# Mutating a minibinder against a pentapeptide repeat protein

The binder covers a patch of strands and loops on a putative pentapeptide repeat protein from Microcoleaceae. The strands display mostly hydrophobic side chains, while the loops are rich in serine, asparagine and aspartate.

Target: MNKKELLRLYAAGERIFARIKINDTALSGVDLSGINLSKAHLMAFNLSDANFSNANLSGARMLGTNLSGANLSGADLTDADCERSKTDNVILVATNLTGAKGFGSGIGAFICKTIEPGGEFVEGPDWIE

The binder has 93 residues and meets this surface with helices 1 and 4.

Starting design: SALKRIFDLLAKLFRDVDAGEPATSKKVVATLKALEKAIGDFEKTASGDFNDRIKAFRDQIKKVQGASGPELMVQVINLTVVAARISRKVRSQ

Folding the sequences together gives this model.
């Protein structure tokens, strides 16, 4: 599926895109709130500044993905592969990172009410300086 | 720095709203006024073009002021998102 088709279907109200492969990795700044991208193939994607609030990213393959400035509030990243991901300025409010591999809060991240990869709860709000 | 003050105020705003303060409470009104001052101070000292991001921040403050119930926290998170985009641009220069 290409980027234009994904965004068209999303604008038409479609939310279920589990296990998807997308031909274009450049998705900076897109609004995909509430999308189901569980187990999607997102390796080396540019998702900077994207809105993934309340998204299902569980089990997504996100190796080397740029999540800088992304809104992940309410998102499910359980068991996602985030090795080598960039997370500067990411927004983590009520985010579930349980089992996420390699996810770490970068400089400028905002974290509140979030479950970290090891299962520890961070009440926050904390701003990572 | 003006950005540090903005994020400190956003953390306070988040805590107060999470504790049940409505947008019309004295605490929230005072914090939003302080945020308007802080973004104005940032505007006076910023190097580079931040006009669209500053406008978005001010517009988002108005959305927080007009929000109630569950929508209020959504708008506070959106305000934090705009601030993060400002911070990211500052660091990229």
């Amino acid at each position: 599926m290409n980027k234009k088709e994904l965004l068209r279907l999303y604008a038409a109200g479609e939310r279920i895109f589990a296990r998807i492969k997308i031909n274009d990795t450049a998705l900076s700044g897109v609004d995909l709130s509430g999308i189901n991208l569980s187990k999607a193939h997102l390796m080396a994607f540019n998702l900077s500044d994207a809105n993934f609030s309340n998204a299902n990213l569980s089990g997504a393959r996100m190796l080397g993905t740029n999540l800088s400035g992304a809104n992940l509030s309410g998102a499910d990243l359980t068991d996602a592969d985030c090795e080598r991901s960039k997370t500067d300025n990411v927004i983590l409010v009520a985010t579930n990172l349980t089992g996420a591999k390699g996810f770490g809060s970068g400089i400028g991240a905002f974290i509140c009410k979030t479950i970290e990869p090891g299962g520890e709860f961070v009440e926050g709000p904390d701003w990572i300086e | 720095s003006a950005l540090k003050r903005i994020f400190d105020l956003l953390a306070k705003l988040f805590r107060d709203v999470d504790a049940g303060e409505p947008a019309t409470s004295k605490k929230v009104v005072a914090t939003l006024k302080a945020l308007e001052k802080a973004i104005g101070d940032f505007e006076k000292t910023a190097s580079g073009d931040f006009n669209d991001r500053i406008k978005a921040f001010r517009d988002q403050i108005k959305k927080v002021q007009g929000a109630s119930g569950p929508e209020l926290m959504v708008q506070v998170i959106n305000l934090t998102v705009v601030a993060a985009r400002i911070s990211r641009k500052v660091r990229s220069q």

All structures and effects here come from comparing computationally predicted interfaces, and none is measured. Each variant is judged against the parent, the best design so far, which changes only where stated. Mutated residues always belong to the binder, and their contact partners to the target.

## 1. Thr80→Val

Thr80, on helix 4, rests against the target's Phe110. Valine brings a large predicted gain and is carried forward. It touches the same ring, while the binder's Phe14 picks up Pro125 and its Ile77 leaves Ser73. Exchanging a hydroxyl for a methyl probably suits the aromatic surface while preserving shape.

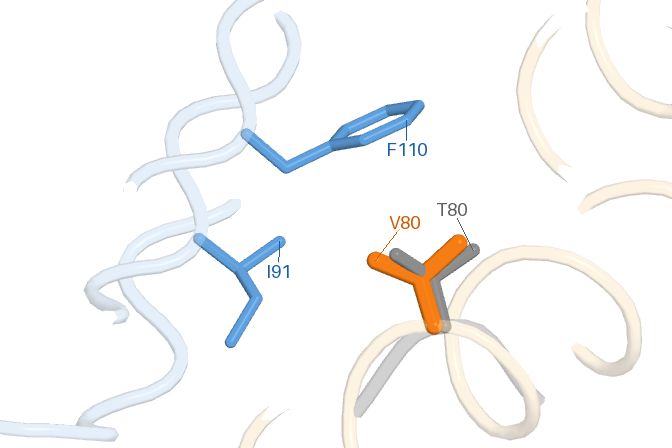
Thr80→Val, with the old side chain in gray, the new in orange, and target Ile91 and Phe110 in blue. These views use one predicted model apiece and draw its polar contacts as dashes; some don't hold up in repeat predictions, and the text doesn't count them.

## 2. Val80→Ile

Val80, still against Phe110, grows by one carbon. Predicted binding is reduced. Isoleucine keeps the same partner, so the contacts offer no explanation, though space may be tight.

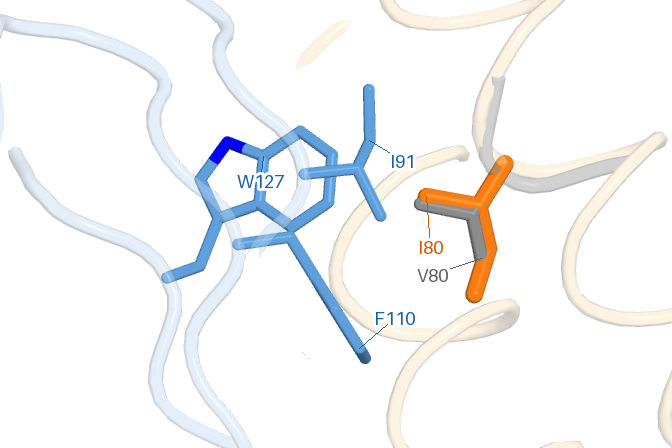
Val80→Ile beside target Ile91, Phe110 and Trp127.

## 3. Phe14→Glu and Asp52→Pro

Phe14, on helix 1, lies across Val93, Phe110, Cys112 and Pro125, while Asp52, on helix 3, has no lasting target contact. The pair comes out far behind in the prediction. Glu14 forms a salt bridge with Lys113 but abandons the hydrophobic patch. That is the likely cost, although Pro52 could also disturb its helix.

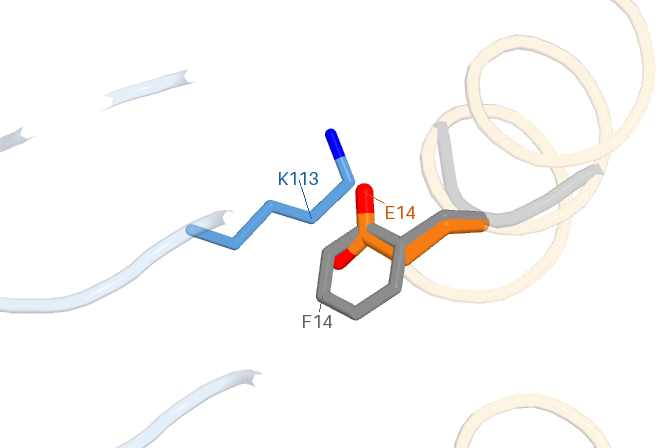
Phe14→Glu near target Lys113, with the old binder overlaid on the new pose.

## 4. Arg88→Lys

Arg88, on helix 4, forms a salt bridge with Asp49 and leans on Ser68 and Asn89. Lysine is expected to help, and it joins the parent. It keeps the bridge and adds a hydrogen bond to Ser68, suggesting that its compact charged tip fits these loops better. The binder's Val80 also reaches Ile91.

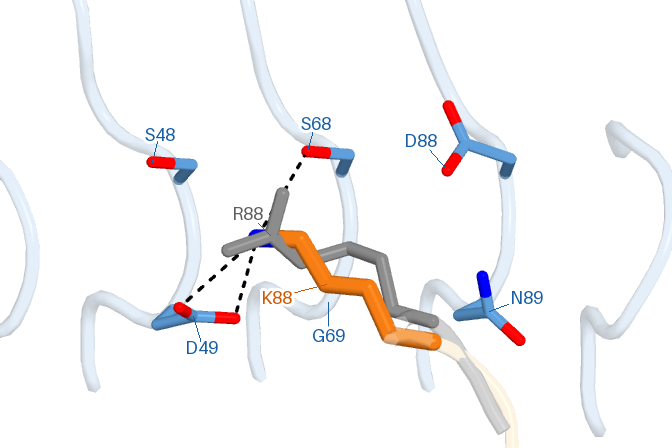
Arg88→Lys among target Asp49, Ser68 and Asn89.

## 5. Val81→Tyr

Val81, on helix 4, touches Asn71 and Ile91. Tyrosine is predicted to diminish binding sharply. It retains both partners and hydrogen bonds to the Asp49 backbone, but the binder's Arg85 loses its own bond there and Ala84 leaves Ile91. The ring may crowd its neighbors.

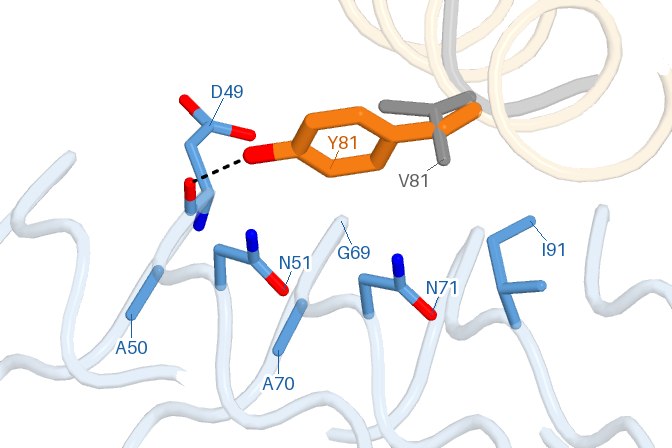
Val81→Tyr with target Asp49, Asn71 and Ile91.

## 6. Arg85→Asn

From helix 4, Arg85 donates a hydrogen bond to the Asp49 backbone. The mutation gives a large predicted loss. Asparagine only grazes Asp49, probably for lack of reach, and the binder's Val80 and Ala84 both separate from Ile91.

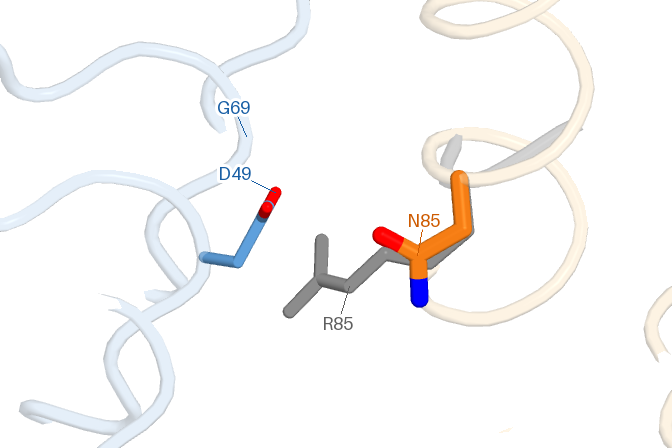
Arg85→Asn near target Asp49 and Gly69.

## 7. Ser87→Met and Arg91→Lys

Near the end of helix 4, Ser87 hydrogen bonds to Asn89 and Arg91 lies against Ile107. Predicted binding is greatly reduced. Met87 touches Asn89 and Trp127 without that bond, Lys91 makes only faint contact, and the binder's Val80 and Ala84 lose Ile91. Methionine's bulk might shift the helix, but either mutation could be responsible.

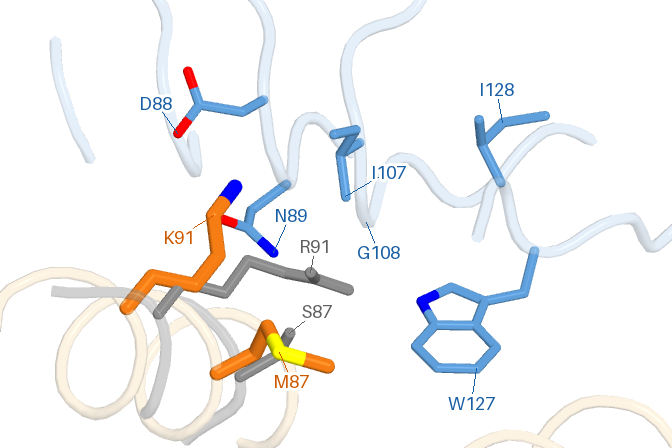
Ser87→Met and Arg91→Lys with target Asn89, Ile107 and Trp127.

## 8. Ile77→Leu

Ile77, on helix 4, sits against Val93. Its isomer leucine is expected to hurt. The Val93 contact persists, leaving no evident cause.

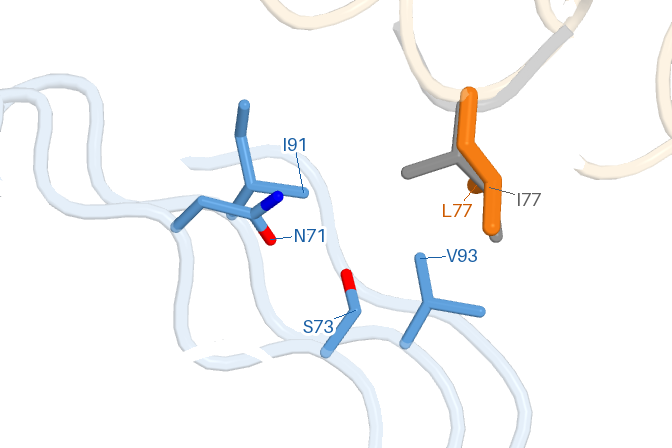
Ile77→Leu beside target Ser73 and Val93.

## 9. Lys88→His and Arg91→Leu

Lys88 engages Asp49, Ser68 and Asn89, and Arg91 touches Ile107. This variant falls far behind in the prediction. His88 has a hydrogen bond to Asp49 in place of the salt bridge, and Leu91 hardly reaches the target. Removing two positive charges near acidic loops is a plausible cause, though their shares cannot be separated.

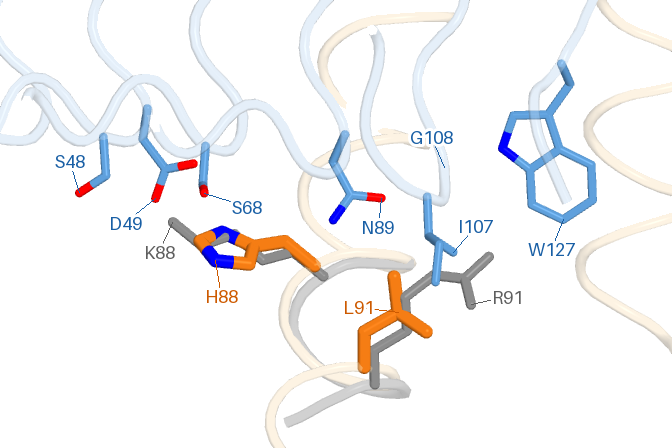
Lys88→His and Arg91→Leu with target Asp49, Ser68 and Ile107.

## 10. Lys4→Trp

Lys4, on helix 1, lies along Trp127 and forms a salt bridge with Glu129. The predicted loss is large. Trp4 touches Glu129 without pairing charges. Elsewhere, the binder gains contacts with Trp127, but its Ala11 leaves Pro125 and its Ala84 leaves Ile91, so the bulky ring may unsettle the wider fit.

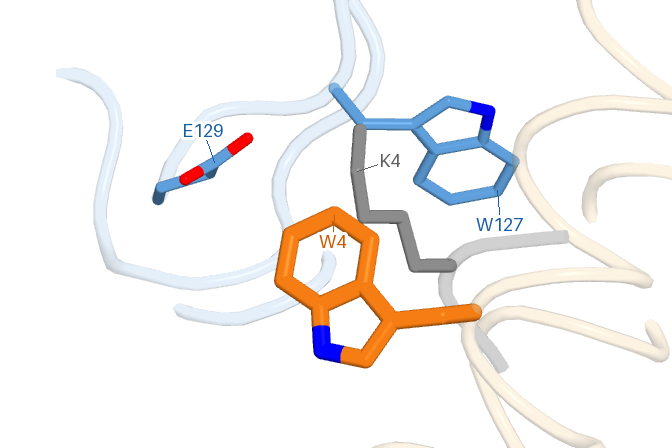
Lys4→Trp beside target Trp127 and Glu129.

## 11. Ile77→Phe

An aromatic ring replaces Ile77 against Val93. It is expected to hurt considerably. Phe77 still meets Val93, but the binder's Arg85 and Lys88 lose hydrogen bonds to Asp49 and Ser68, respectively. The extra volume perhaps nudges helix 4 out of position.

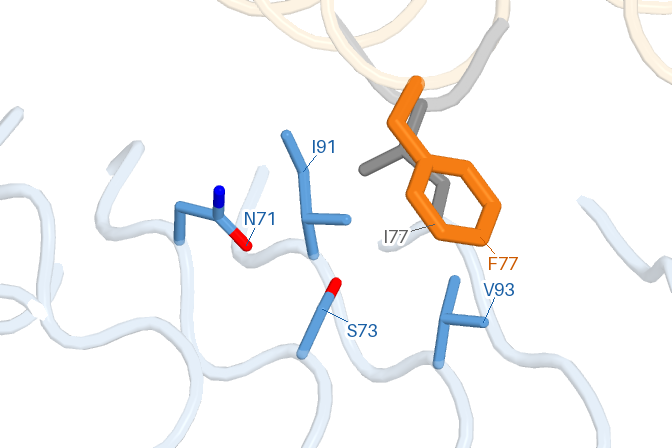
Ile77→Phe with target Asn71, Ser73, Ile91 and Val93.

## 12. Phe7→Lys and Ala84→Ser

Phe7, on helix 1, contacts Phe110 and Trp127, while Ala84, on helix 4, contacts Ile91. Together the mutations are predicted to boost binding, and both enter the parent.

Lys7 lies against Trp127 with a backbone hydrogen bond to it, and Ser84 hydrogen bonds with Asn89. The binder's Leu10 and Val80 now reach Trp127, and its Lys88 bonds to the Ser68 backbone, although Lys4 loses its salt bridge and its hold on Trp127. The added hydrogen bonds may outweigh such losses, but neither mutation can be credited alone.

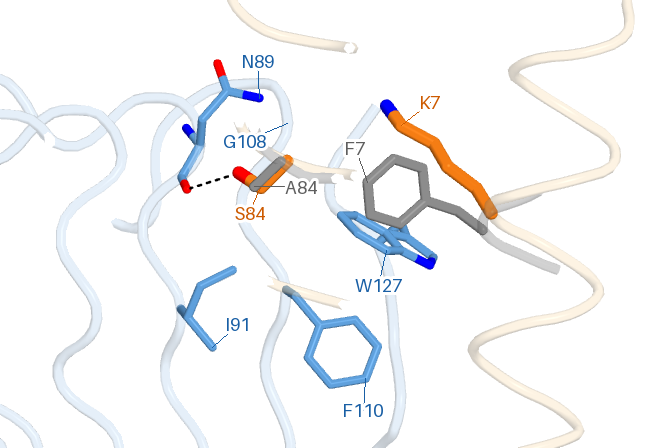
Phe7→Lys and Ala84→Ser with target Asn89, Ile91, Phe110 and Trp127.

## 13. Lys88→Asn

Lys88 now pairs with Asp49, bonds to Ser68 and its backbone, and touches Asn89. With asparagine, predicted binding is reduced. Asn88 hydrogen bonds to Asp49 and Asn89, but these neutral interactions apparently cannot replace the salt bridge and the bonds to Ser68.

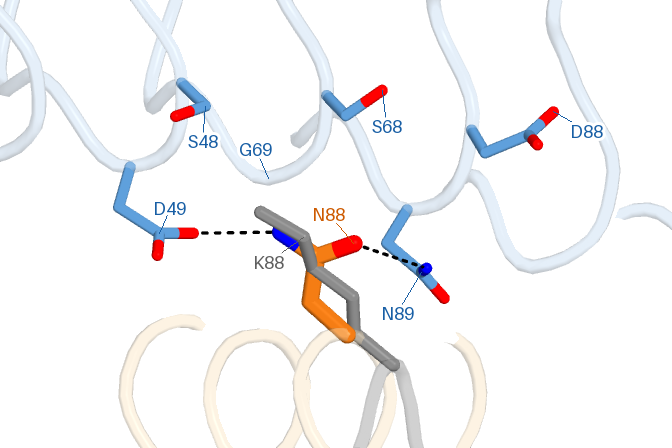
Lys88→Asn among target Asp49, Ser68 and Asn89.

## 14. Lys7→Gly and Ser84→Leu

Lys7 rests on Trp127, and Ser84 bonds with Asn89. The result is a large predicted loss. Gly7 keeps only the backbone bond. Leu84 touches Asn89, Ile91 and Trp127 without hydrogen bonding, and the binder's Lys88 loses its bonds to Ser68. Crowding by leucine and glycine's poor helix propensity could both contribute.

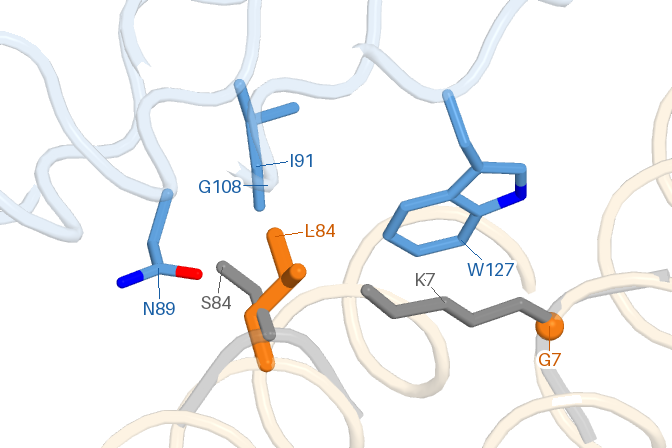
Lys7→Gly and Ser84→Leu near target Asn89, Ile91 and Trp127.

## 15. Lys88→Thr

A short, branched residue replaces the lysine linking Asp49, Ser68 and Asn89. It comes out behind in the prediction. Thr88 bonds only to Asn89, which again suggests that this site needs both reach and charge.

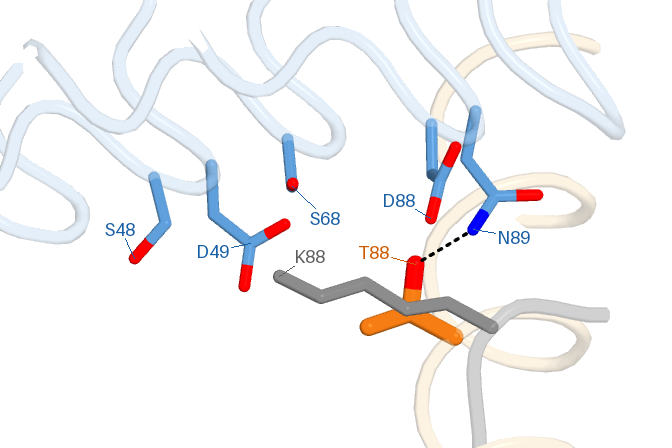
Lys88→Thr with target Asp49, Ser68 and Asn89.

## 16. Ser87→Gly and Arg91→Glu

In this parent, Ser87 merely brushes Asn89, while Arg91 forms a salt bridge with the target's Asp88 and hydrogen bonds to Asn89 and the Ile107 backbone. Predicted binding is essentially unchanged. Gly87 stays marginal, and Glu91 gives up those interactions and sits near the like-charged Asp88. The contacts do not explain this tolerance, but the helix end may contribute little.

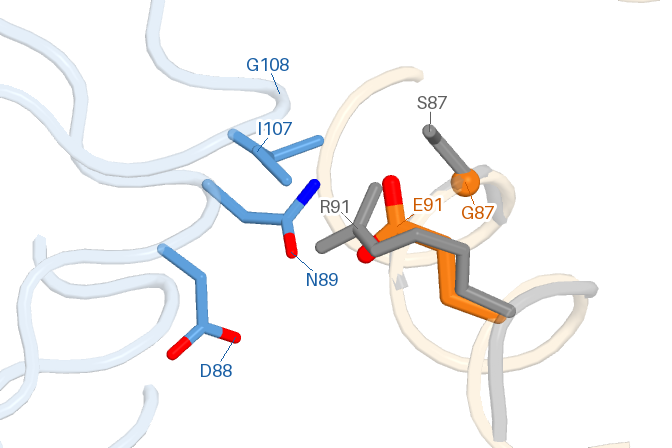
Ser87→Gly and Arg91→Glu near target Asp88, Asn89 and Ile107.

## 17. Lys7→Leu

Lys7 meets Trp127 through side-chain contact and a backbone hydrogen bond. Leucine comes out about level in the prediction. It preserves both interactions, so the positive charge seems dispensable.

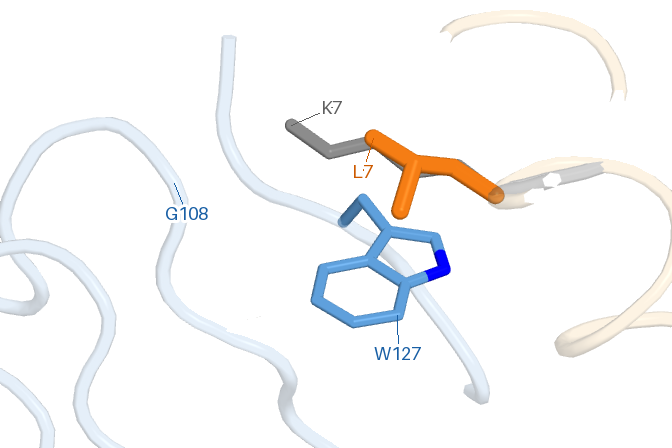
Lys7→Leu beside target Gly108 and Trp127.

## 18. Ser84→Arg

Ser84, hydrogen bonded to Asn89, becomes long and charged. The mutation is predicted to diminish binding greatly. Arg84 forms a salt bridge with Asp49 and bonds to the Gly69 backbone, but the serine's bonds disappear, as do those from the binder's Arg85 and Lys88 to the target backbone. Arginine probably competes for loops that its neighbors already serve.

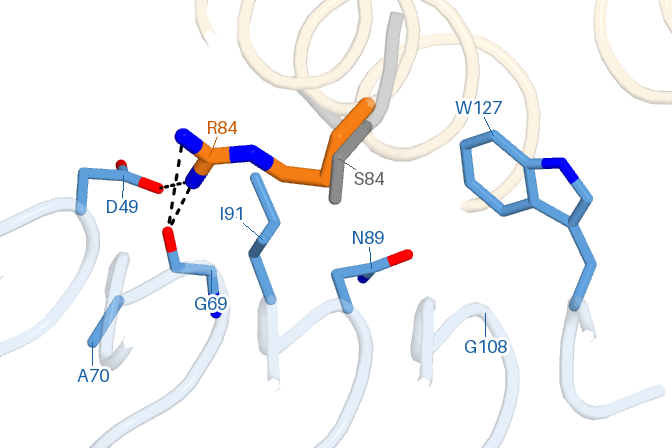
Ser84→Arg with target Asp49, Gly69 and Asn89.

## 19. Ile77→Leu

Ile77 still touches Val93, and leucine now replaces it in a parent carrying Lys7 and Ser84. Predicted binding is about unchanged, so isoleucine stays. Leu77 keeps Val93, the binder's Val81 and Ser84 gain Ile91, and Val81 leaves Asn71. The contrast with variant 8 suggests that the cost depends on the surrounding interface.

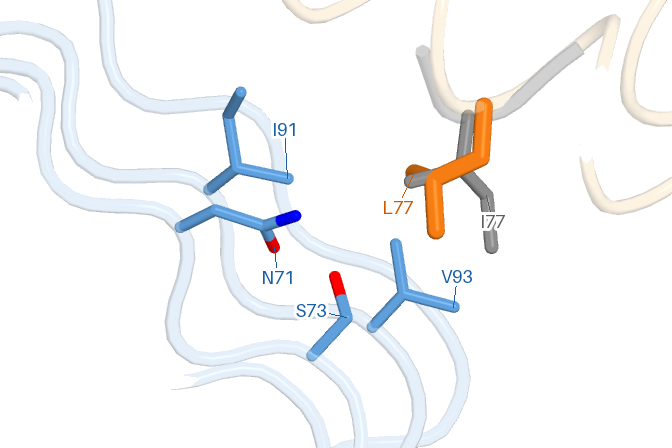
Ile77→Leu with target Asn71, Ile91 and Val93.

## What this target wants from a binder

The best design is variant 12, which combines Thr80→Val, Arg88→Lys, Phe7→Lys and Ala84→Ser. It comes out far ahead of the start in the prediction, with a confidently modelled interface.

Final design: SALKRIKDLLAKLFRDVDAGEPATSKKVVATLKALEKAIGDFEKTASGDFNDRIKAFRDQIKKVQGASGPELMVQVINLVVVASRISKKVRSQ

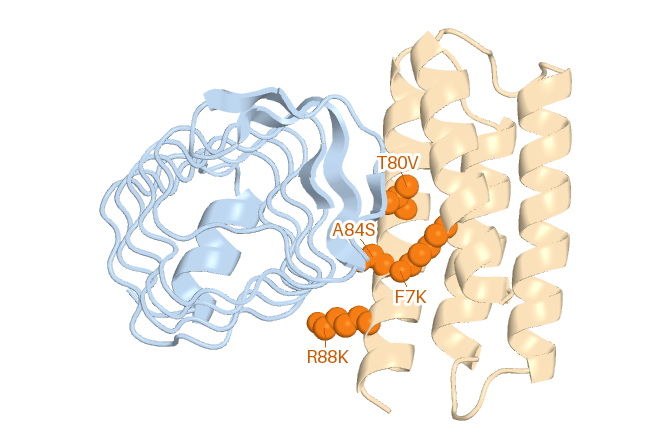
The final complex, with the target in pale blue, the binder in pale orange, and side chains that differ from the start as orange spheres.

Over the strands, the predictions favor closely sized hydrophobic residues: Phe14 on the patch around Phe110, valine at 80 against that same ring, and an aliphatic side chain at 77 on Val93. The target's Trp127 accepts either lysine or leucine at binder position 7.

At the loops, they favor polar groups with suitable reach: Lys88 between Asp49 and Ser68, Arg85 at the Asp49 backbone, and a small residue at 84, where serine's benefit is seen only together with Lys7. Positions 87 and 91 tolerate the glycine and glutamate pair, but not methionine with lysine.

The predictions argue against bulky replacements at 4, 77, 81 and 84, short neutral residues at 85 and 88, and probably a charge at 14. A new contact is a poor trade here when it costs neighboring residues their hydrogen bonds.